Recognition of a cobalamin biosynthesis protein by a minibinder

The surface covered by the binder was made mostly of loops, with short pieces of strand and helix among them, and it mixed basic side chains with small polar and nonpolar ones. It belonged to a cobalamin biosynthesis protein from an unclassified member of the Spirulinaceae, of which the sequence below may be a single domain.

Target: MPSLSAVLWVGIGSQRGVAMSTLAASVQQCLQQHHLPIAVIAGLATLTSKANEPALLALSQAYGWPLLSFTAAELREIATPNPSVTVAGYTGTPSVAEAAALRAARRADPSSQLLIPKQIYRQPRSPYAVTLAIASTQRHAAGAEPSQA

Starting binder, 94 residues: SELAKVDLEGLSLEEKKEKIEKLADKIVEENAGYAKYEFKNKETGEVIETVEIDANDHDFKDKEENKKFYSKILVEVAKKYPEATEIEVFRLDN

A model of the two together, with the target as the first chain:
């Protein structure tokens, strides 16, 4: 079934042991803050080393979002606007959230760009910060808003 | 929001390492995740170097690896800028 507006890829960086509810609340908060409907989310993206985290798998299953993962080497290939200089200097990876979102979106549309640069969320009663970024494909289903200048 | 302020004035490198290790303990226990570390002159307020660390870019086996990651980075910066007399730490939230 074609998705008219499923064009957004959500990149996620999180610590081990984060709750699924914390991830879900963080994604929902990001969407609300930026006036984005949940129906346009095409999937989730993260580091391969974090892809088996139970909370991410649960989020993927609960919302029907594919979970894509990329190795640190694959993410290093992506220029991002908000790298952590210290992290890049020690690990060679830019922002996980930004790079994973971009790489996921660019698998479908190489011209994809970040729509929402790195955002950081912290939920009440959770010790875990969640780093999110959202990339948008530039190709839209019929009737979608064109991204022409 | 400020998480911590660490006084480094007059300390040897070994003394700085000890304080930084204690800071790393605090950062991991409070799960800062993404924070900014300003190495500064505490009397003038001049920021000599800024470090941002996003622990979400790494997959730590346990809290000890997490603490070592912070302490290694921050100790190396302290060695590079011995004139810094303070580390001020800010949690980076949206």
């Amino acid at each position: 079934m074609p998705s008219l507006s499923a064009v957004l890829w959500v990149g996620i960086g999180s610590q081990r042991g984060v709750a699924m509810s914390t991830l879900a609340a963080s994604v929902q908060q990001c969407l609300q803050q930026h006036h984005l409907p949940i129906a346009v989310i095409a999937g989730l993206a993260t580091l391969t080393s974090k892809a088996n985290e139970p909370a991410l798998l649960a989020l993927s299953q609960a919302y029907g979002w594919p979970l894509l993962s990329f190795t640190a080497a694959e993410l290093r290939e992506i220029a991002t606007p908000n790298p952590s200089v210290t992290v890049a200097g020690y690990t060679g990876t830019p922002s996980v959230a930004e790079a994973a979102a971009l790489r996921a979106a660019r698998r479908a549309d190489p011209s994809s760009q970040l729509l929402i640069p790195k955002q950081i969320y912290r939920q009440p009663r959770s010790p875990y910060a969640v780093t999110l970024a959202i990339a948008s494909t530039q190709r839209h289903a019929a009737g979608a808003e064109p991204s022409q200048a | 929001s400020e998480l911590a302020k660490v006084d480094l004035e007059g300390l040897s490198l070994e003394e700085k390492k000890e304080k930084i290790e204690k800071l790393a303990d605090k950062i991991v226990e409070e799960n800062a995740g993404y924070a900014k570390y300003e190495f500064k002159n505490k009397e003038t307020g001049e920021v000599i170097e800024t470090v941002e660390i996003d622990a979400n870019d790494h997959d730590f086996k346990d809290k000890e690896e997490n603490k070592k990651f912070y302490s290694k980075i921050l100790v190396e910066v302290a060695k590079k800028y011995p004139e810094a007399t303070e580390i001020e730490v800010f949690r980076l939230d949206n």

All structures and outcomes described here were computed, not measured. Each design was made from the best so far, called the template, and compared with it. Substitutions always refer to the binder.

Design 1. N94D changed the binder's last residue, which had packed against target I120 and formed a backbone hydrogen bond with it. For this binder, the substitution was predicted to help binding, and the design became the template. The aspartate only grazed target R122. Binder E49 gained a hydrogen bond to the backbone of target A88, while binder N31, A32 and R91 lost contacts with R122. A negative charge near that arginine may have been favorable, although the contacts gave no clear explanation.

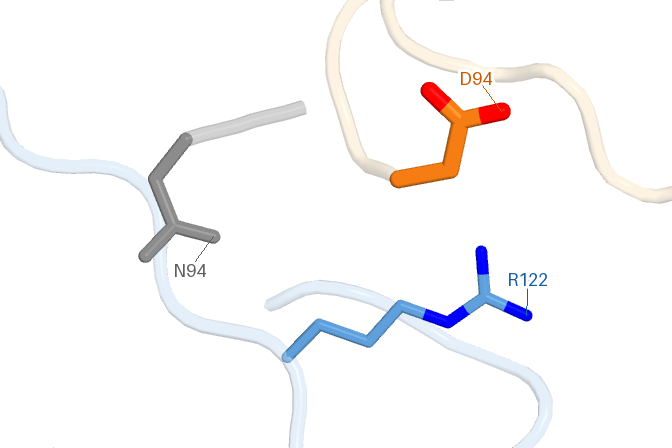
N94D near target R122, with the old binder superposed on the new pose, the old side chain gray, the new one orange and target residues blue. The close-ups each come from a single predicted structure, whose polar contacts are dashed; only those that persist from model to model count as bonds in the text.

Design 2. E52G and K80F were made together. E52, in the binder's third strand, had paired backbone to backbone with target T86, and K80, in the second helix, had brushed target A88 and G89. With both made, the binder was expected to bind far worse, and the template was kept. No reliable complex emerged. Glycine could have loosened the paired strand, but the bulky phenylalanine may also have contributed.

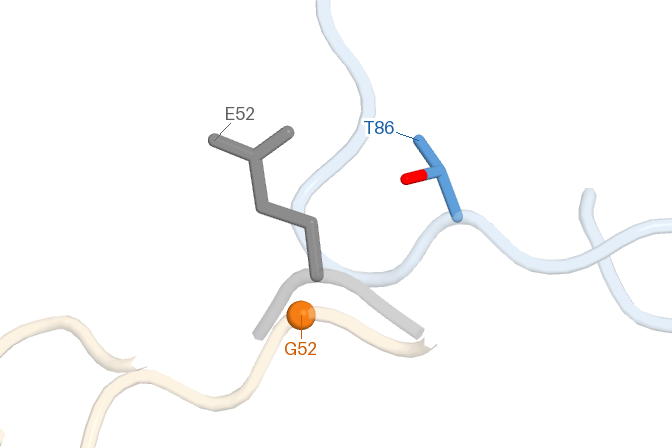
E52G beside target T86, with the variant superposed on the earlier pose.

Design 3. Y34A replaced a tyrosine in the second strand that had rested against target I120. When it was introduced, the modelled complex was weaker, and the template stood. Alanine scarcely reached I120, and binder E49 lost its bond to target A88, although binder D57 gained a backbone bond with target V96. The ring had probably provided nonpolar cover that a methyl group could not.

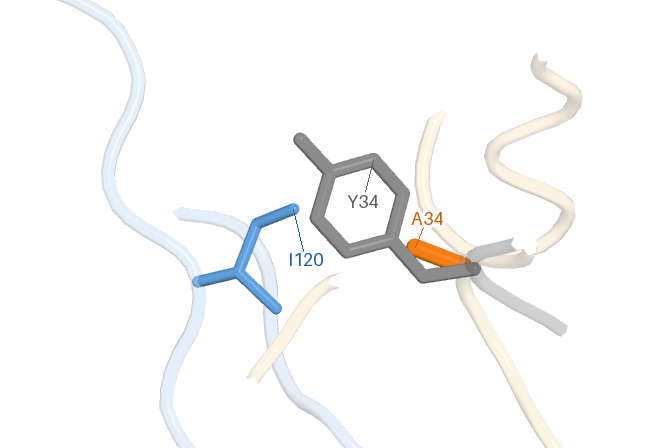
Y34A beside target I120.

Design 4. A32L enlarged a loop residue that had no lasting contact with the target. The result was likely on par with the template and was not adopted. Leucine found no steady partner either, and the gains and losses elsewhere, mostly at binder positions 54 to 59, apparently balanced out.

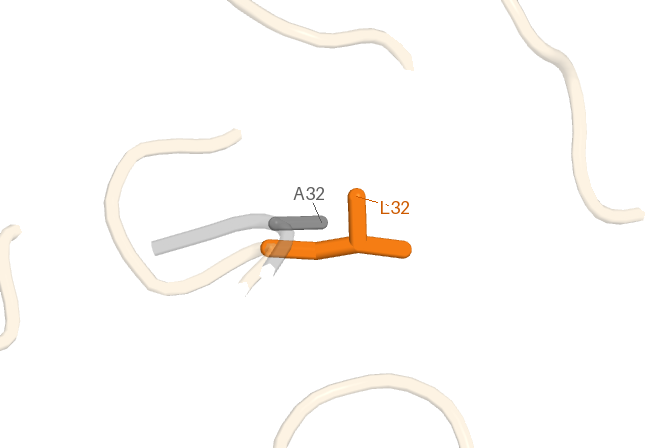
A32L, with no target residue close enough to be drawn.

Design 5. E49F and D54L both altered the third strand. E49 had packed on target V87 and A88 and bonded to the A88 backbone. D54 had paired with the backbone of target S84, formed a salt bridge with K118 and hydrogen-bonded to T131. The pair was predicted to hinder binding severely and was discarded. The binder could not be placed with confidence. Neither new side chain could form hydrogen bonds or salt bridges, a plausible cause, though their separate effects remained unknown.

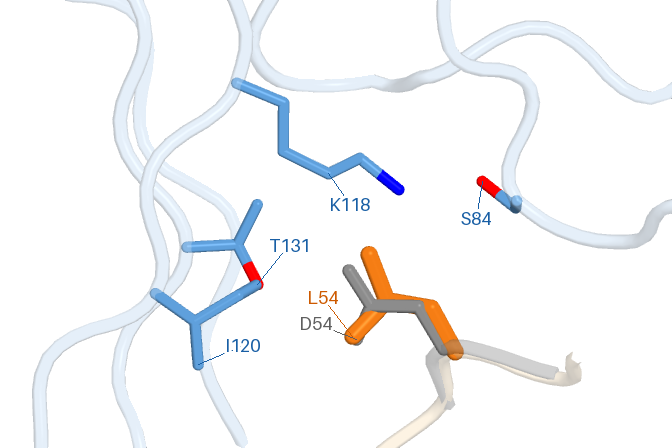
D54L among target S84, K118, I120 and T131, with the variant superposed on the earlier pose.

Design 6. D54N and N56Q removed a charge and lengthened an amide. D54 had engaged target S84, K118 and T131, while N56, in the following loop, had hydrogen-bonded to target S14, Q15, K50 and A129. With these substitutions, the binder was expected to bind far worse, so the template remained. No dependable pose was found. Since both changes were chemically conservative, the site appeared to demand the charge at 54, the exact reach at 56, or both.

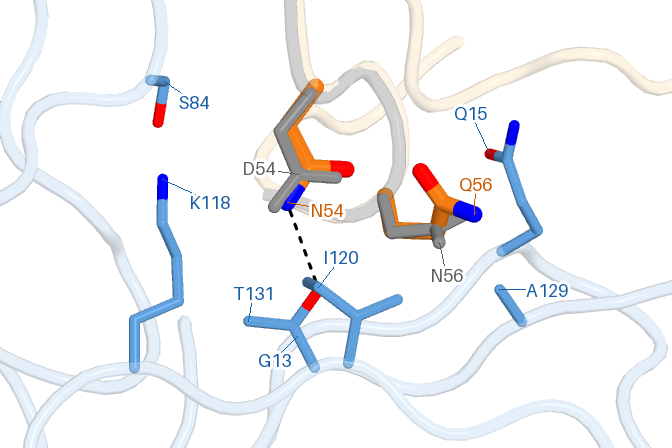
D54N and N56Q among target G13, Q15, S84, K118, I120, A129 and T131.

Design 7. D59E was combined with R91H. D59 had formed a salt bridge with target R16, bonded to S49 and packed on K50, while R91 had lain near the like charge of target R122. Once they were introduced, the modelled complex was about as tight as before, and the template was retained. E59 only skimmed S49, and H91 only skimmed R122, but binder A32 gained contacts with target P127, Y128 and A129. These gains, or relief of charge repulsion, may have offset the lost salt bridge.

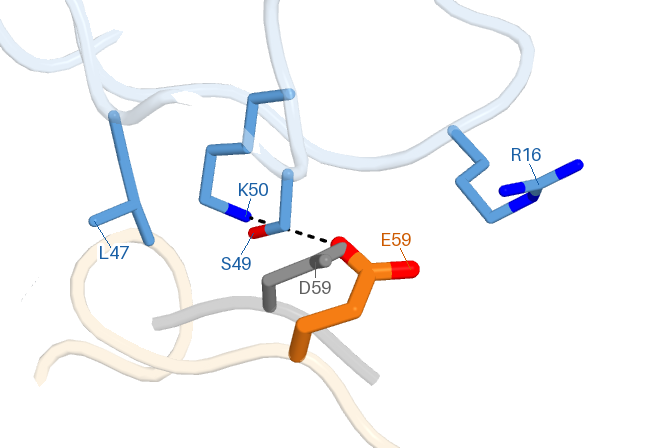
D59E near target R16, L47, S49 and K50.

Design 8. N31R and D57K put positive charges into binder loops. N31 had lightly touched target P127 and Y128. D57 had formed a salt bridge with target K118, packed on S95, V96 and T131, and hydrogen-bonded to S95 and the backbone of V96 and A97. The design was likely a far poorer binder than the template and was dropped. It yielded no trustworthy complex. Aspartate suits backbone amides at the start of a helix, whereas lysine would lose those bonds and repel K118, though N31R may have shared responsibility.

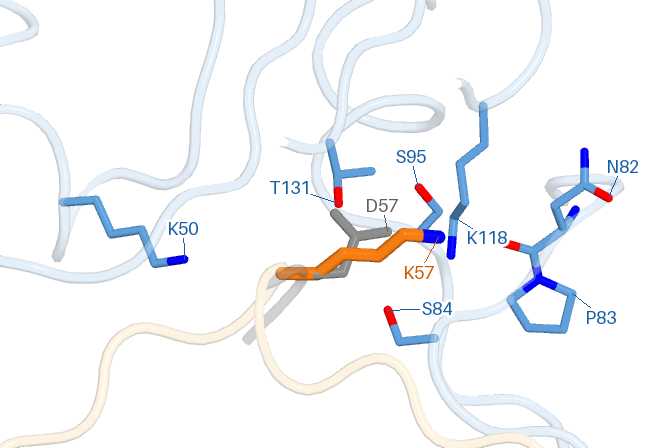
D57K near target K50, S84, S95, K118 and T131, with the variant superposed on the earlier pose.

Design 9. N31F and F60D changed loop residues with only glancing contacts, N31 with target P127 and Y128, and F60 with target R16. Together they were predicted to hinder binding and were not kept. F31 made no steady contact, D60 merely brushed target R16 and K50, and binder E49 lost its bond to target A88. The added acid formed no salt bridge despite its basic neighbors, but the cause of the decline was unclear.

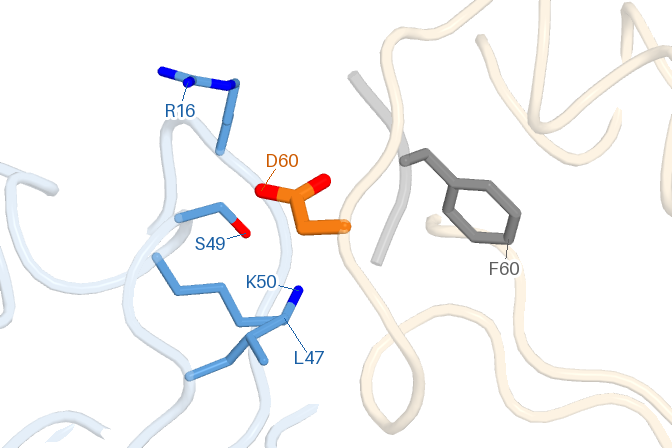
F60D near target R16, L47, S49 and K50, with the old binder superposed on the new pose.

Design 10. Y81H and L92P replaced a loop tyrosine that had grazed target A88 and a loop leucine with no stable target contact. With both made, the binder was expected to bind better, and this design became the template. H81 had no steady partner, but the backbone of P92 hydrogen-bonded to target R122. Binder D54 also gained packing on target S84 and T131, and N56 traded a backbone bond with target S14 for one to the Q15 backbone. Proline may have stiffened the tail in a useful shape, although neither substitution was tested alone.

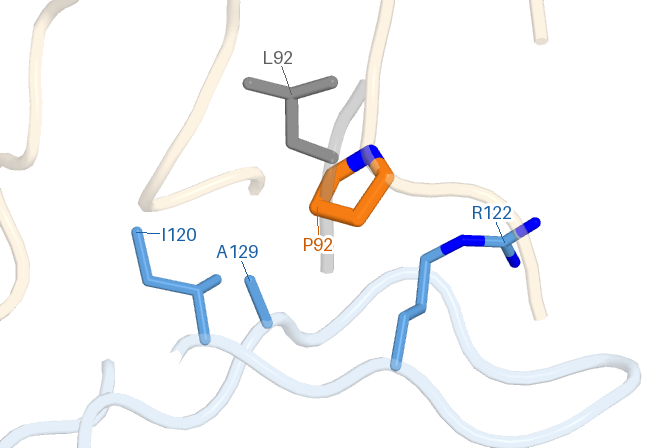
L92P near target I120, R122 and A129, with the old binder superposed on the new pose.

Design 11. N56L was paired with K61E. N56 had packed on target G13 and S14 and hydrogen-bonded to Q15, A129 and T131, whereas K61 had no regular contact. When the pair was introduced, the modelled complex was far weaker, and the template stayed. The binder had no well-defined position on the target. Loss of the amide's hydrogen bonds was the likelier cause, though the charge reversal at 61 could not be excluded.

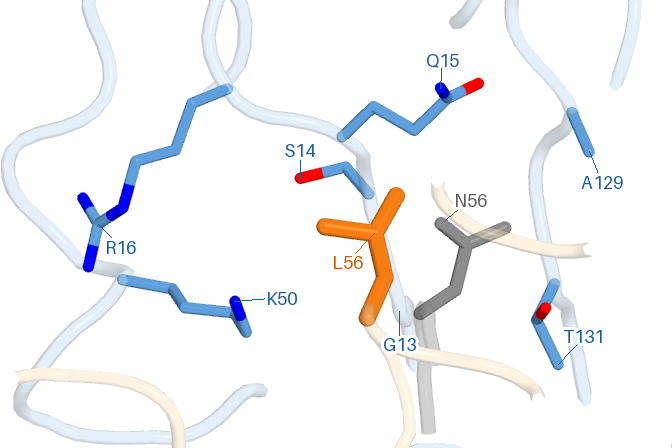
N56L among target G13, S14, Q15, R16, K50, A129 and T131.

Design 12. A32S and D57R replaced an alanine that had just reached target P127 and the aspartate that had engaged target S84, S95, V96, A97 and K118. This was likely a far poorer binder than the template and was set aside. No confident placement was obtained. As in design 8, a positive charge at 57 probably conflicted with K118 and the backbone amides, though again a second substitution was present.

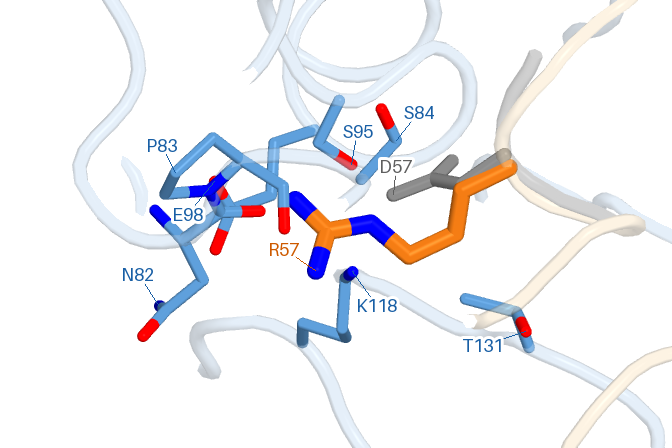
D57R near target S84, S95, E98, K118 and T131, with the variant superposed on the earlier pose.

Design 13. T50V and I53D lay in the third strand, where T50 had brushed target T86 and V87, and I53 had brushed target S84. For this binder, they were predicted to hinder binding greatly and were not carried forward. Both new residues made only marginal contact. Binder I73 gained packing on target Y90, but binder N31, D54 and P92 lost contacts with target Y128, S84 and R122, respectively. Aspartate, a poor strand former, may have unsettled the strand or been ill suited beside nonpolar target V85, but its effect was not isolated.

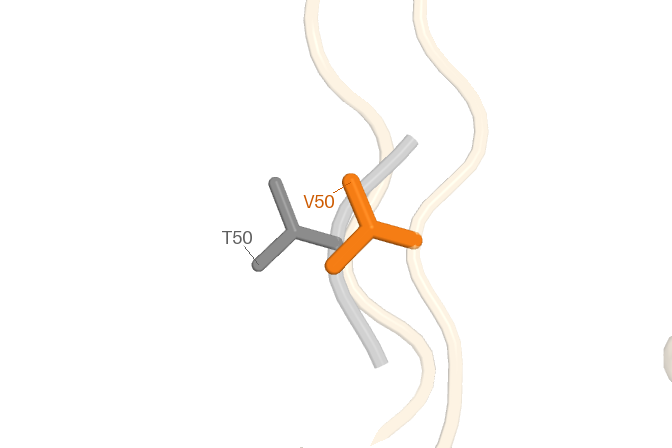
T50V, with no target residue close enough to be drawn.

Design 14. L3Y altered a first-strand residue with no steady target contact, and N66E a second-helix residue that had grazed target Q15. With both made, the binder was expected to bind far better, and the design became the template. Y3 still had no steady contact, and E66 still only grazed Q15. Binder N31 gained packing on target P127, E52 a bond to T86, and N56 a bond to the G13 backbone, while D54 and N56 gave up other contacts. These shifts did not explain so large a gain, which may have arisen indirectly through the binder's fold or charge.

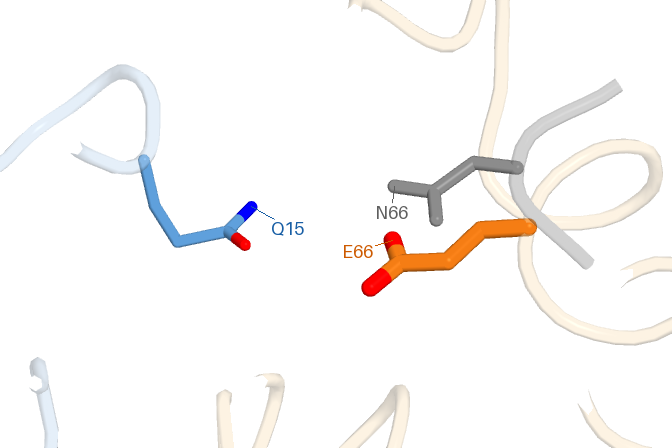
N66E near target Q15.

Design 15. D59N neutralized the aspartate that had formed a salt bridge with target R16, bonded to S49 and packed on K50. When it was introduced, the modelled complex was weaker, and the template was kept. Asparagine retained the bond to S49 but lost the salt bridge and the K50 packing, while binder F60 gained a backbone bond to R16. Glutamate had been tolerated in design 7, alongside R91H, even without the bridge, so negative charge near this basic patch may have mattered more than one particular pairing.

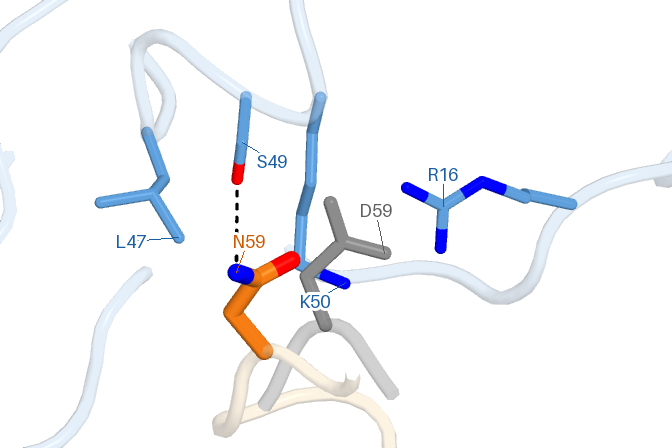
D59N near target R16, L47, S49 and K50.

Design 16. N56L was made again, now with D94T. N56 had hydrogen-bonded to target T131, K50 and the backbone of G13, Q15 and A129. D94 by this stage packed on target R122 and Q123 and formed a salt bridge with R122. The design was likely a far poorer binder than the template and was not adopted. Leucine packed on target S14, Q15, A129, V130 and T131 but kept only the backbone bond to K50. Threonine packed on target R122 to P124 without a salt bridge. Nonpolar contact apparently could not replace the polar bonds, though the loss could not be divided between the substitutions.

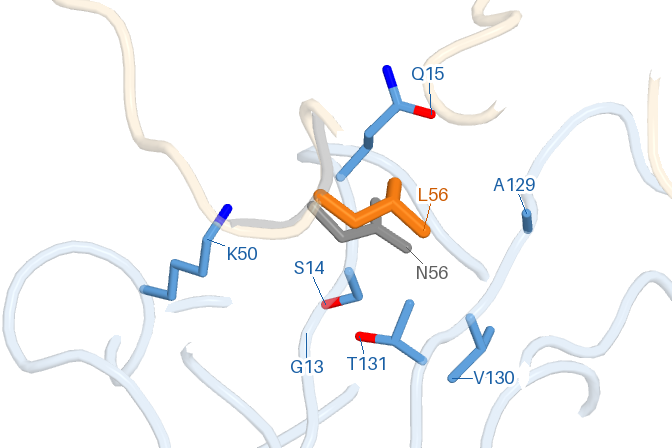
N56L among target G13, S14, Q15, K50, A129, V130 and T131.

Design 17. D57S shortened the residue that had packed on target S84 and S95, bonded to the V96 backbone and formed a salt bridge with K118. The substitution was predicted to hinder binding, and the template stood. Serine kept the V96 bond, packed on S95 and V96 and added a backbone bond to target T93, but the salt bridge was gone. A small hydrogen-bond acceptor thus seemed to preserve the pose, with the negative charge adding predicted strength.

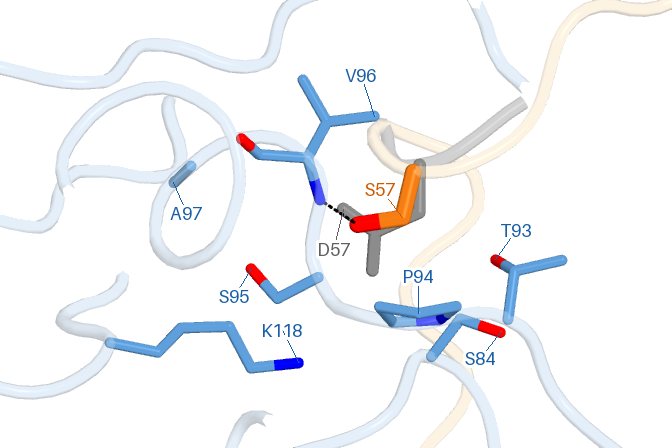
D57S among target S84, T93, P94, S95, V96, A97 and K118.

The best design overall was design 14, which carried L3Y, N66E, Y81H, L92P and N94D. It had a confidently modelled interface and was predicted to bind far better than the starting binder.

Final binder: SEYAKVDLEGLSLEEKKEKIEKLADKIVEENAGYAKYEFKNKETGEVIETVEIDANDHDFKDKEEEKKFYSKILVEVAKKHPEATEIEVFRPDD

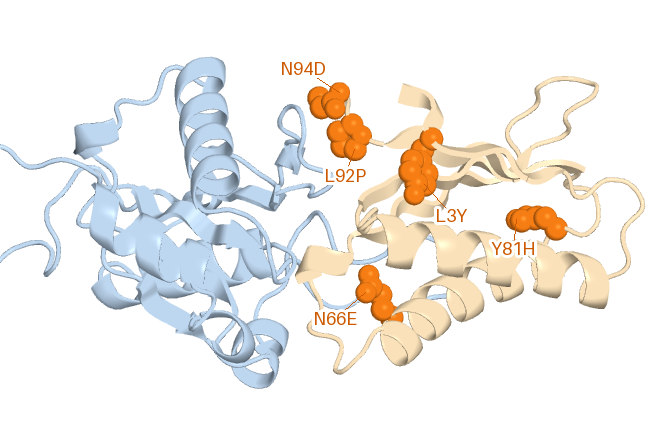
The final complex, with the target pale blue, the binder pale orange and the side chains that differ from the start shown as orange spheres.

The predictions favored a binder whose third strand paired with target S84 and T86 and led into a polar, acidic loop. Its preferred side chains were aspartate at 54 and 57 for target K118, asparagine at 56 for T131 and the backbone of G13, Q15 and A129, and an acid at 59 near R16. Nonpolar contacts surrounded them, with binder Y34 on target I120, V51 on V87, and I53, F69 and I73 on V85. At the tail, the favored design placed P92 and D94 against target R122. It also held Y3, E66 and H81, whose individual contributions were unresolved.

The predictions disfavored alanine at 34 and loss of charge at 57 or 59. On the evidence of paired substitutions only, they also argued against a basic residue at 57, replacement of D54 or N56 even by close relatives, and glycine at 52 or aspartate at 53 in the pairing strand.